A tryptophan in a loop just beyond a helix is the landmark of this site on an orphan protein from Vibrionales. Beside it lie several strands, then loops rich in phenylalanine. The binder is a 64-residue miniprotein with two helices. Every structure and binding outcome here comes from computation, with no measurement behind it.

Target, possibly one domain of the protein: MNKPLSLLLAASALFSAPLLADTDKQETIKKIQSQVNSWIDIQVAPQSSIIQKMVFDCEFYSATPYIKSPDGSESSSGSYRFYSQKGVLGTVTEPFTTQPLPELTMCLKEDFTLANQDQAQLLFEAIETVYPNHSMFDENFPKEIIKKPNGWHFIDGEIFDDKKGYIIETTPQGKVTKIIRSLNL

Starting binder: MTPKEKFIEWIESQIKMNAFLAIKTAKRLKNSSDPDDREKFKKKIKEALEKIDFYMRLMEEVLQ

Computed backbone of the complex, before any changes:
């Protein structure tokens, strides 16, 4: 009796799963946009990183301001970040000074453990996808991962002859307790 | 901190870091005699100054 309706609902379900995921991201983008919309043209996009999804349970978004140049073209230079975690929206601490990055620690999956070099490599790569543009620093610097007694040091460059990167503090069992940006490792 | 204050703080940090980069690179240019290095350093300084100009214009937009 309702075969045409049932087929329509089934077809809608098959095509709706990807569209529903896109709709949730679009709703999050709209929420971010409403917080920034009154200042300037800011374009918001999800970061869409597989590596992030292996490490973090947050979704990260980039907010990129644009300015119209005198010749009518639009330009941008960098972005800042928002996170979304279980419907809670917030800004992400930016890594331009030595300071804790509490949103990265908060966003770590509960079962993520940092016990070996492969897990350290994965975390380092995930952090780098959250903050992909380090245009103020040498982007070709050979990255280093160094085990320390109470955690790890991730070195991603140097500035003023000092190493820079991240300090990762852990428990003895490898649970990450703090992620710190350091401009002087 | 409000979203606007966070945005302004971000702009300020970008200006400060590009200014430091420009100054540090200018010192390296002054002490370099290799023509290829000197050209690279001049380009990095120019790029840092262009970014500072962008962020100053961005600040003007947000403060209007």
């Amino acid at each position: 009796m309702n075969k045409p309706l049932s087929l329509l609902l089934a077809a809608s379900a098959l095509f709706s799963a990807p569209l529903l995921a896109d709709t949730d991201k679009q709703e999050t983008i709209k929420k971010i946009q409403s917080q920034v919309n009154s200042w300037i043209d800011i374009q918001v996009a999800p970061q869409s990183s597989i590596i992030q999804k292996m490490v973090f349970d947050c979704e990260f978004y980039s907010a990129t301001p644009y300015i119209k140049s005198p010749d009518g073209s639009e330009s941008s230079s960098g972005s800042y970040r928002f996170y979304s975690q279980k419907g809670v929206l917030g800004t992400v601490t930016e890594p331009f000074t030595t300071q804790p990055l509490p949103e990265l620690t908060m966003c770590l999956k509960e079962d993520f453990t940092l016990a070996n070099q492969d897990q350290a490599q994965l975390l380092f790569e995930a952090i780098e996808t959250v903050y992909p543009n380090h245009s103020m620093f040498d982007e070709n610097f050979p990255k280093e991962i160094i085990k320390k007694p109470n955690g790890w040091h991730f070195i991603d460059g140097e500035i003023f002859d000092d190493k820079k990167g991240y300090i990762i503090e852990t428990t003895p069992q490898g649970k990450v307790t703090k992620i710190i940006r350091s401009l002087n490792l | 901190m409000t979203p606007k204050e966070k945005f302004i703080e971000w702009i300020e940090s970008q200006i400060k870091m590009n200014a430091f980069l420009a100054i540090k690179t200018a010192k390296r240019l002054k002490n370099s005699s290799d023509p290829d290095d000197r050209e690279k350093f001049k380009k990095k300084i120019k790029e840092a100054l262009e970014k500072i100009d962008f962020y100053m214009r961005l600040m003007e937009e947000v403060l209007q």

Each variant is built from and compared with the reference, the best design so far.

## Variant 1

Replacing binder Lys4 with Val, Phe54 with Gln and Arg57 with Asn is predicted to be severely damaging. In the reference, Lys4 touches target Trp39, while Phe54 and Arg57 share target Ile67. The variant cannot be placed reliably. Losing the ring over Ile67 may contribute, but no replacement is tested alone.

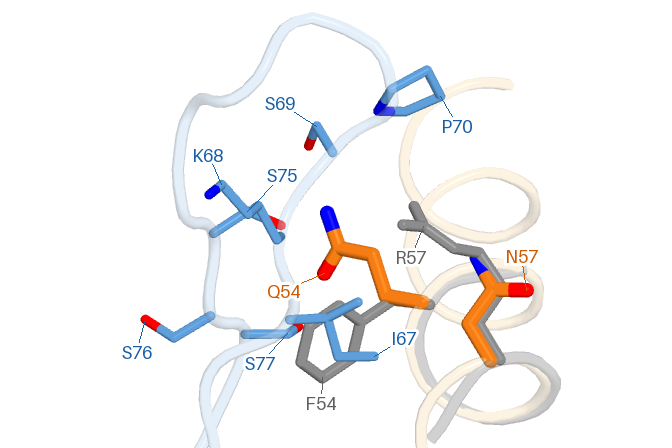
Binder Phe54 to Gln and Arg57 to Asn, overlaid on the earlier pose near target Ile67 and Ser77, with old side chains gray, new ones orange and target residues blue. The close-ups each come from a single predicted structure, whose polar contacts are dashed; the text counts only contacts that most of the models share.

## Variant 2

With binder Met17 to Tyr, the modelled interaction gets much stronger. This first-helix position keeps target Phe96 and exchanges Met136 for Leu183. Nearby, binder Phe20 and Leu21 reach target Ile159, and binder Lys24 forms a salt bridge with target Asp162. A broad, rigid ring probably suits these hydrophobic loops better than flexible methionine. This becomes the reference.

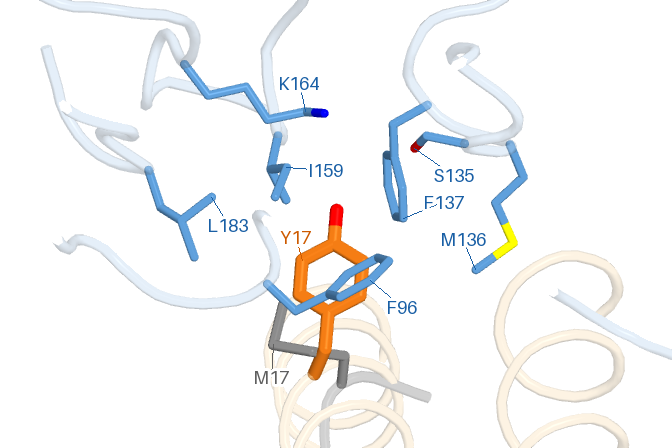
Binder Met17 to Tyr, with target Phe96, Met136 and Leu183.

## Variant 3

Binder Leu21 to Ile weakens the modelled interaction. Leucine touches target Met136, Phe137 and Ile159, whereas isoleucine retains only Ile159, and the binder's salt bridge to Asp162 disappears. Branching closer to the backbone seems to fit less well in this setting.

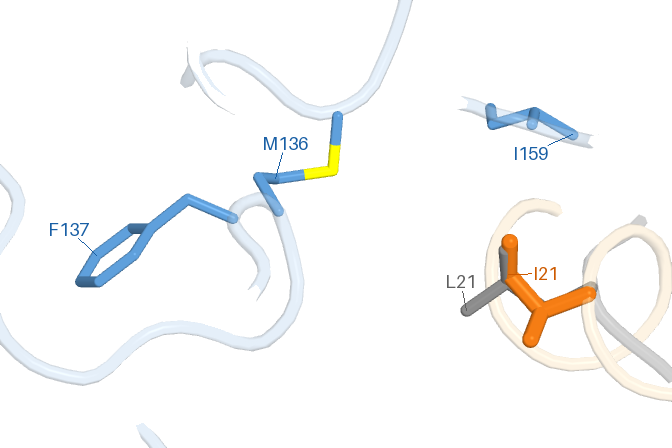
Binder Leu21 to Ile, with target Met136, Phe137 and Ile159.

## Variant 4

Binder Leu21 to Thr with Glu61 to Trp is predicted to be damaging. The small, polar threonine holds none of leucine's hydrophobic partners, and tryptophan merely touches target Ile67, as glutamate did. Binder Phe7 also loses target Ile42 and Pro65. Either replacement could be responsible.

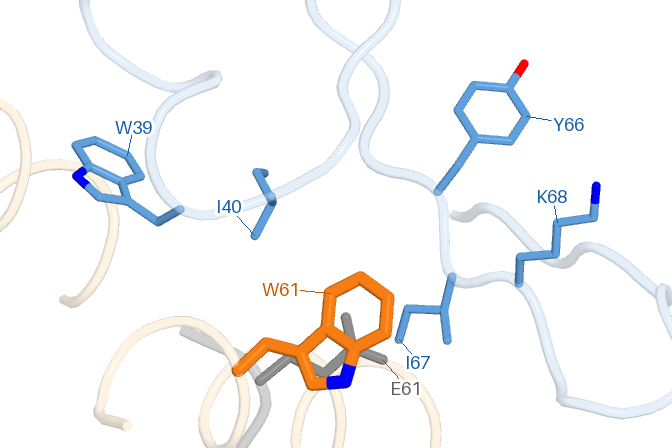
Binder Glu61 to Trp, with target Ile40 and Ile67.

## Variant 5

The modelled interaction gets far weaker with binder Pro3 to Val, Phe7 to Ala and Tyr17 to His. No dependable arrangement of the complex emerges. Alanine removes the ring that lay among target Trp39, Ile40, Ile42, Pro65 and Tyr80, and histidine offers target Phe96 a smaller, more polar partner. Both are plausible causes.

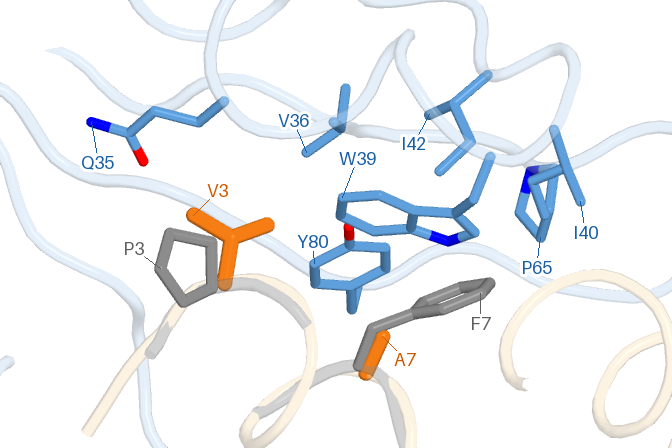
Binder Phe7 to Ala and Pro3 to Val, overlaid on the earlier pose near target Gln35, Trp39 and Tyr80.

## Variant 6

Together, binder Tyr17 to Glu, Leu21 to Ile and Thr25 to Ala are predicted to be highly damaging. Glutamate keeps target Phe96 but loses Leu183, isoleucine only grazes Phe137, and position 25 shifts from Phe160 to Phe137. A charge in this oily patch is probably costly, though Ile21 is already unfavorable alone.

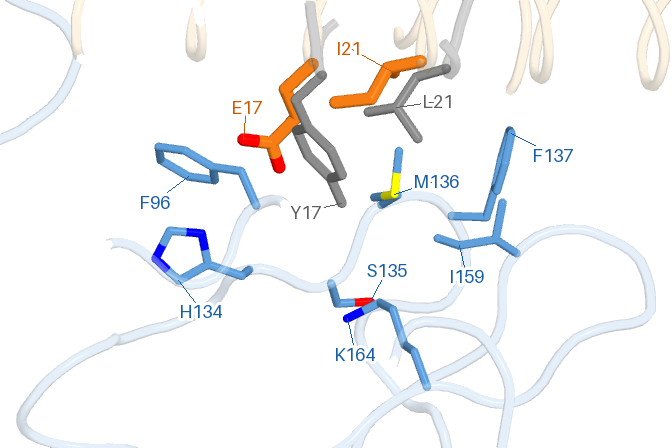
Binder Tyr17 to Glu and Leu21 to Ile, with target Phe96, Phe137 and Ile159.

## Variant 7

Binder Tyr55 to Leu with Leu58 to Ala greatly weakens the modelled interaction. Tyrosine rested against target Ser77 and hydrogen-bonded to the Gly78 backbone; leucine makes no lasting contact. At position 58, alanine keeps target Ile67 but loses Ile40 and Pro65. The second helix appears to need more bulk here.

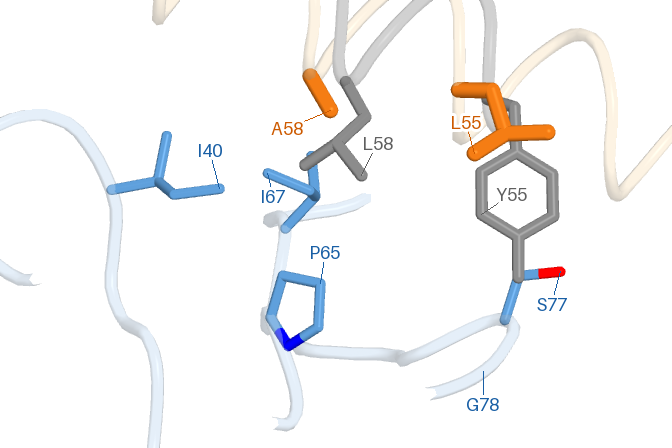
Binder Leu58 to Ala and Tyr55 to Leu, with target Ile40, Pro65, Ile67 and Ser77.

## Variant 8

Combining binder Pro3 to Trp, Leu21 to Ile and Glu61 to Lys is predicted to be advantageous. Proline touched only target Gln35, while tryptophan also reaches Ile32, Val36, Phe82, Leu89, Gly90 and Thr91, between helix and strands. Lys61 trades target Ile67 for a salt bridge with Asp41, and Ile21 now meets Met136 and Phe160.

Since Ile21 is unfavorable alone, the large hydrophobic ring and the charge pair are the likelier sources of the gain, though neither is isolated. All three replacements pass into the new reference.

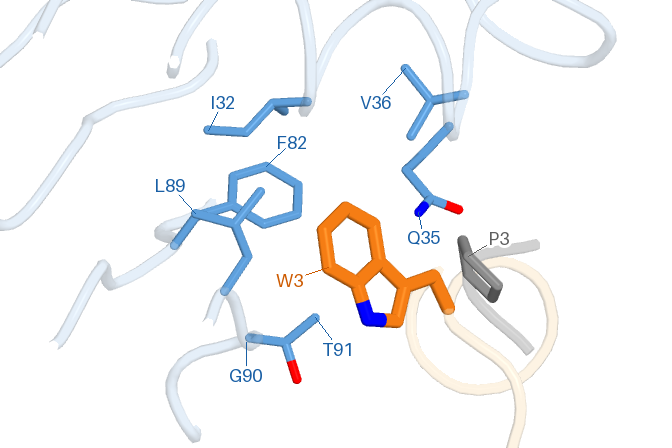
Binder Pro3 to Trp, with target Ile32, Val36, Phe82 and Leu89.

## Variant 9

Binder Phe20 to Asp with Thr25 to Ala is predicted to be tolerated, with little net change. Aspartate gives up the ring's contacts with target Ile159 and Phe160, while alanine settles against Phe160, which threonine only brushed. Binder Lys24 regains its salt bridge to target Asp162, perhaps compensating. The reference stays.

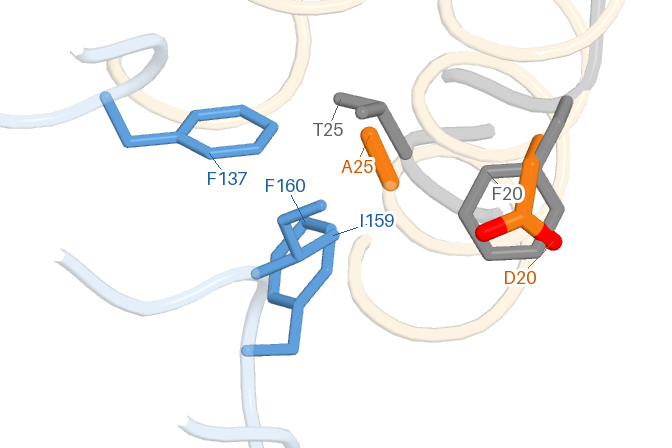
Binder Phe20 to Asp and Thr25 to Ala, with target Phe137, Ile159 and Phe160.

## Variant 10

With binder Phe7 to Tyr, the modelled interaction gets weaker. The ring keeps target Trp39, Ile40 and Tyr80 but loses Pro65. Binder Lys6 also loses its hydrogen bond to target Thr91, and binder Leu58 leaves target Ile40. The added hydroxyl may be awkward in this largely nonpolar pocket.

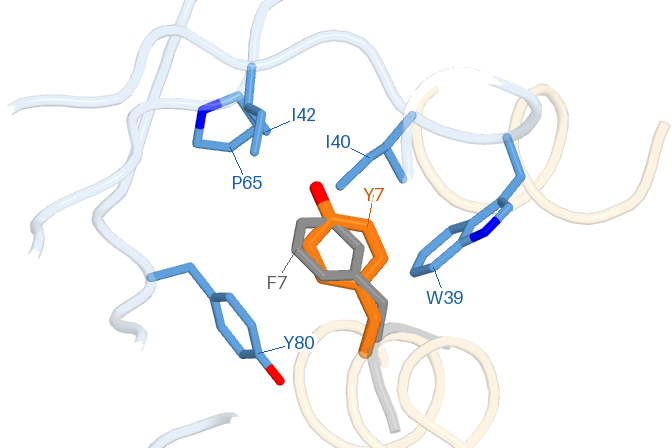
Binder Phe7 to Tyr, with target Trp39, Ile40, Pro65 and Tyr80.

## Variant 11

Binder Lys6 to Phe, Phe20 to Tyr and Phe54 to Tyr are together predicted to be strongly damaging. Phe6 gains target Tyr80 but cannot hydrogen-bond to Thr91, and Tyr20 loses Phe160. Tyr54 bonds to the target's Pro65 backbone while giving up Ser75. The binder's salt bridge to Asp41 also breaks. The new contacts apparently fail to repay these losses.

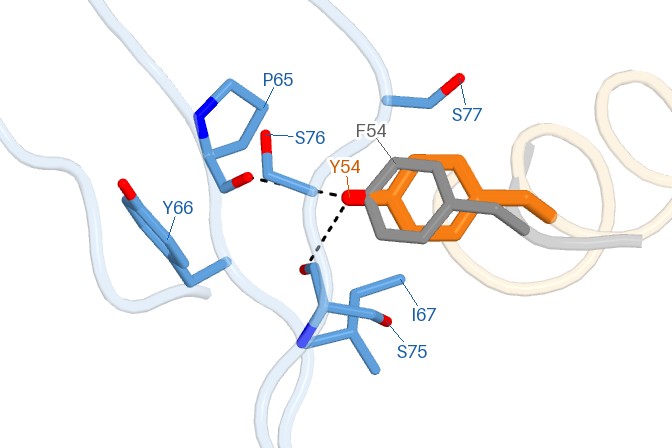
Binder Phe54 to Tyr, with target Pro65, Ile67 and Ser75.

## Variant 12

Binder Lys44 to Leu leaves the modelled interaction essentially unchanged. Both side chains lie against target Met136 and Phe137, but only lysine hydrogen-bonds to the Met136 backbone. That bond seems dispensable when leucine covers the same surface. The reference keeps lysine.

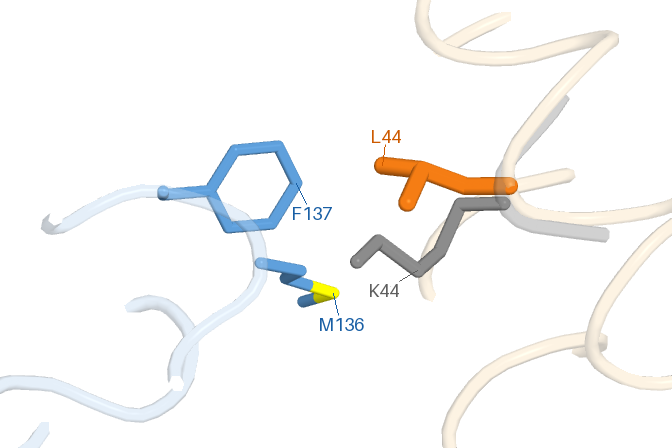
Binder Lys44 to Leu, with target Met136 and Phe137.

## Variant 13

A large loss is predicted for binder Lys4 to Glu, Phe7 to Pro and Gln14 to His. Glu4 leaves target Trp39, the only partner Pro7 retains, while His14 preserves the contact with Phe96. Proline probably both empties the pocket and distorts the first helix, although its share is not isolated.

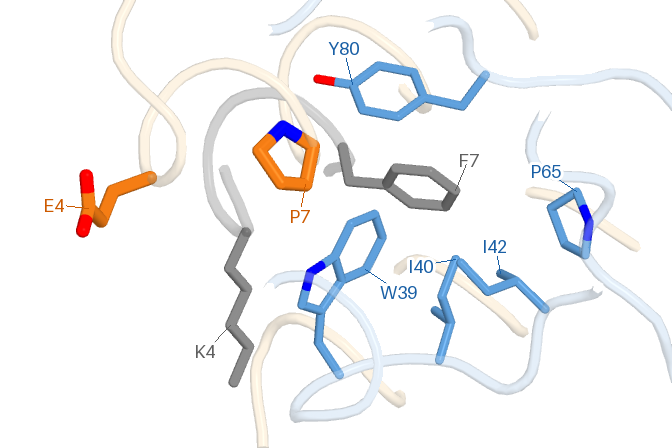
Binder Phe7 to Pro and Lys4 to Glu, with target Trp39, Ile40 and Tyr80.

## Variant 14

Binder Phe41 to Tyr with Tyr55 to Phe strengthens the modelled interaction. Position 41 still touches target Phe137. Position 55 stays against target Ser77 but loses its hydrogen bonds to the Ser77 and Gly78 backbone, while binder Trp10 regains Gly78. These contacts do not readily explain the gain, but they suggest the hydroxyl at 55 is unnecessary. Both replacements enter the reference.

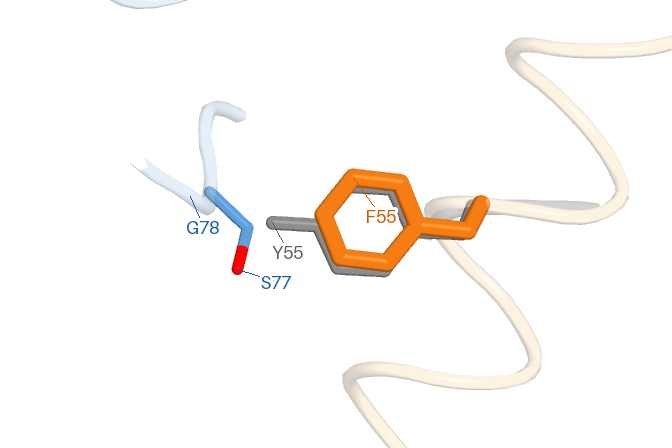
Binder Tyr55 to Phe, with target Ser77 and Gly78.

## Variant 15

With binder Lys4 to Ala, Phe7 to Ile and Lys61 to Glu, the modelled interaction gets much weaker. Ala4 still touches target Trp39. Ile7 gains Val36 but loses Ile40 and Pro65, and Glu61 cannot pair with the like-charged Asp41. The missing ring and salt bridge may both contribute.

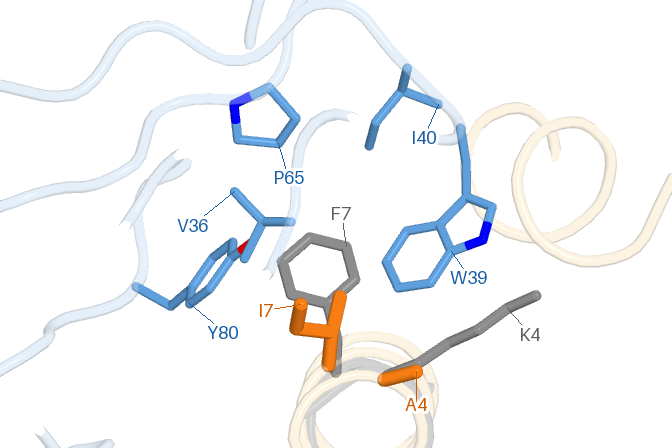
Binder Phe7 to Ile and Lys4 to Ala, with target Val36, Trp39, Ile40 and Pro65.

## The resulting design

Variant 14 is the best overall, with a confidently modelled interface and predicted binding far stronger than at the start. It carries Pro3 to Trp, Met17 to Tyr, Leu21 to Ile, Phe41 to Tyr, Tyr55 to Phe and Glu61 to Lys.

Its sequence: MTWKEKFIEWIESQIKYNAFIAIKTAKRLKNSSDPDDREKYKKKIKEALEKIDFFMRLMEKVLQ

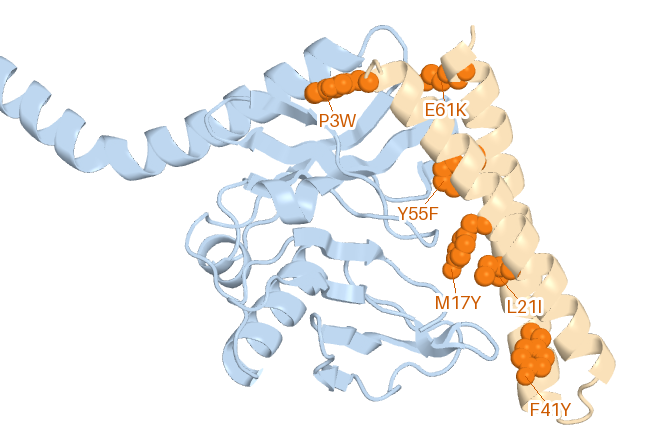
The final complex, with the target pale blue, the binder pale orange and side chains that differ from the start as orange spheres.

## What the target wants

The predictions favor aromatic side chains along the binder's first helix. Single replacements support Phe7 beside target Trp39 and Tyr80, and Tyr17 against target Phe96. Trp3, between the target's helix and strands, is supported only in combination. Binder Trp10 spans target Pro65, Tyr80 and Glu94 but is never varied.

On the second helix, the favored designs keep Phe54 and Leu58 over target Pro65 and Ile67, a ring at 55 against target Ser77, and Lys61 opposite target Asp41. Binder positions 20 and 44 look more permissive. Position 21 appears to suit a hydrophobic residue, with leucine preferred to isoleucine in the only direct comparison.

The predictions argue against replacing binder Phe7, even with tyrosine. With less certainty, because the replacements come in groups, they also disfavor histidine or glutamate at 17, glutamine or tyrosine at 54, and shrinking 55 and 58 together.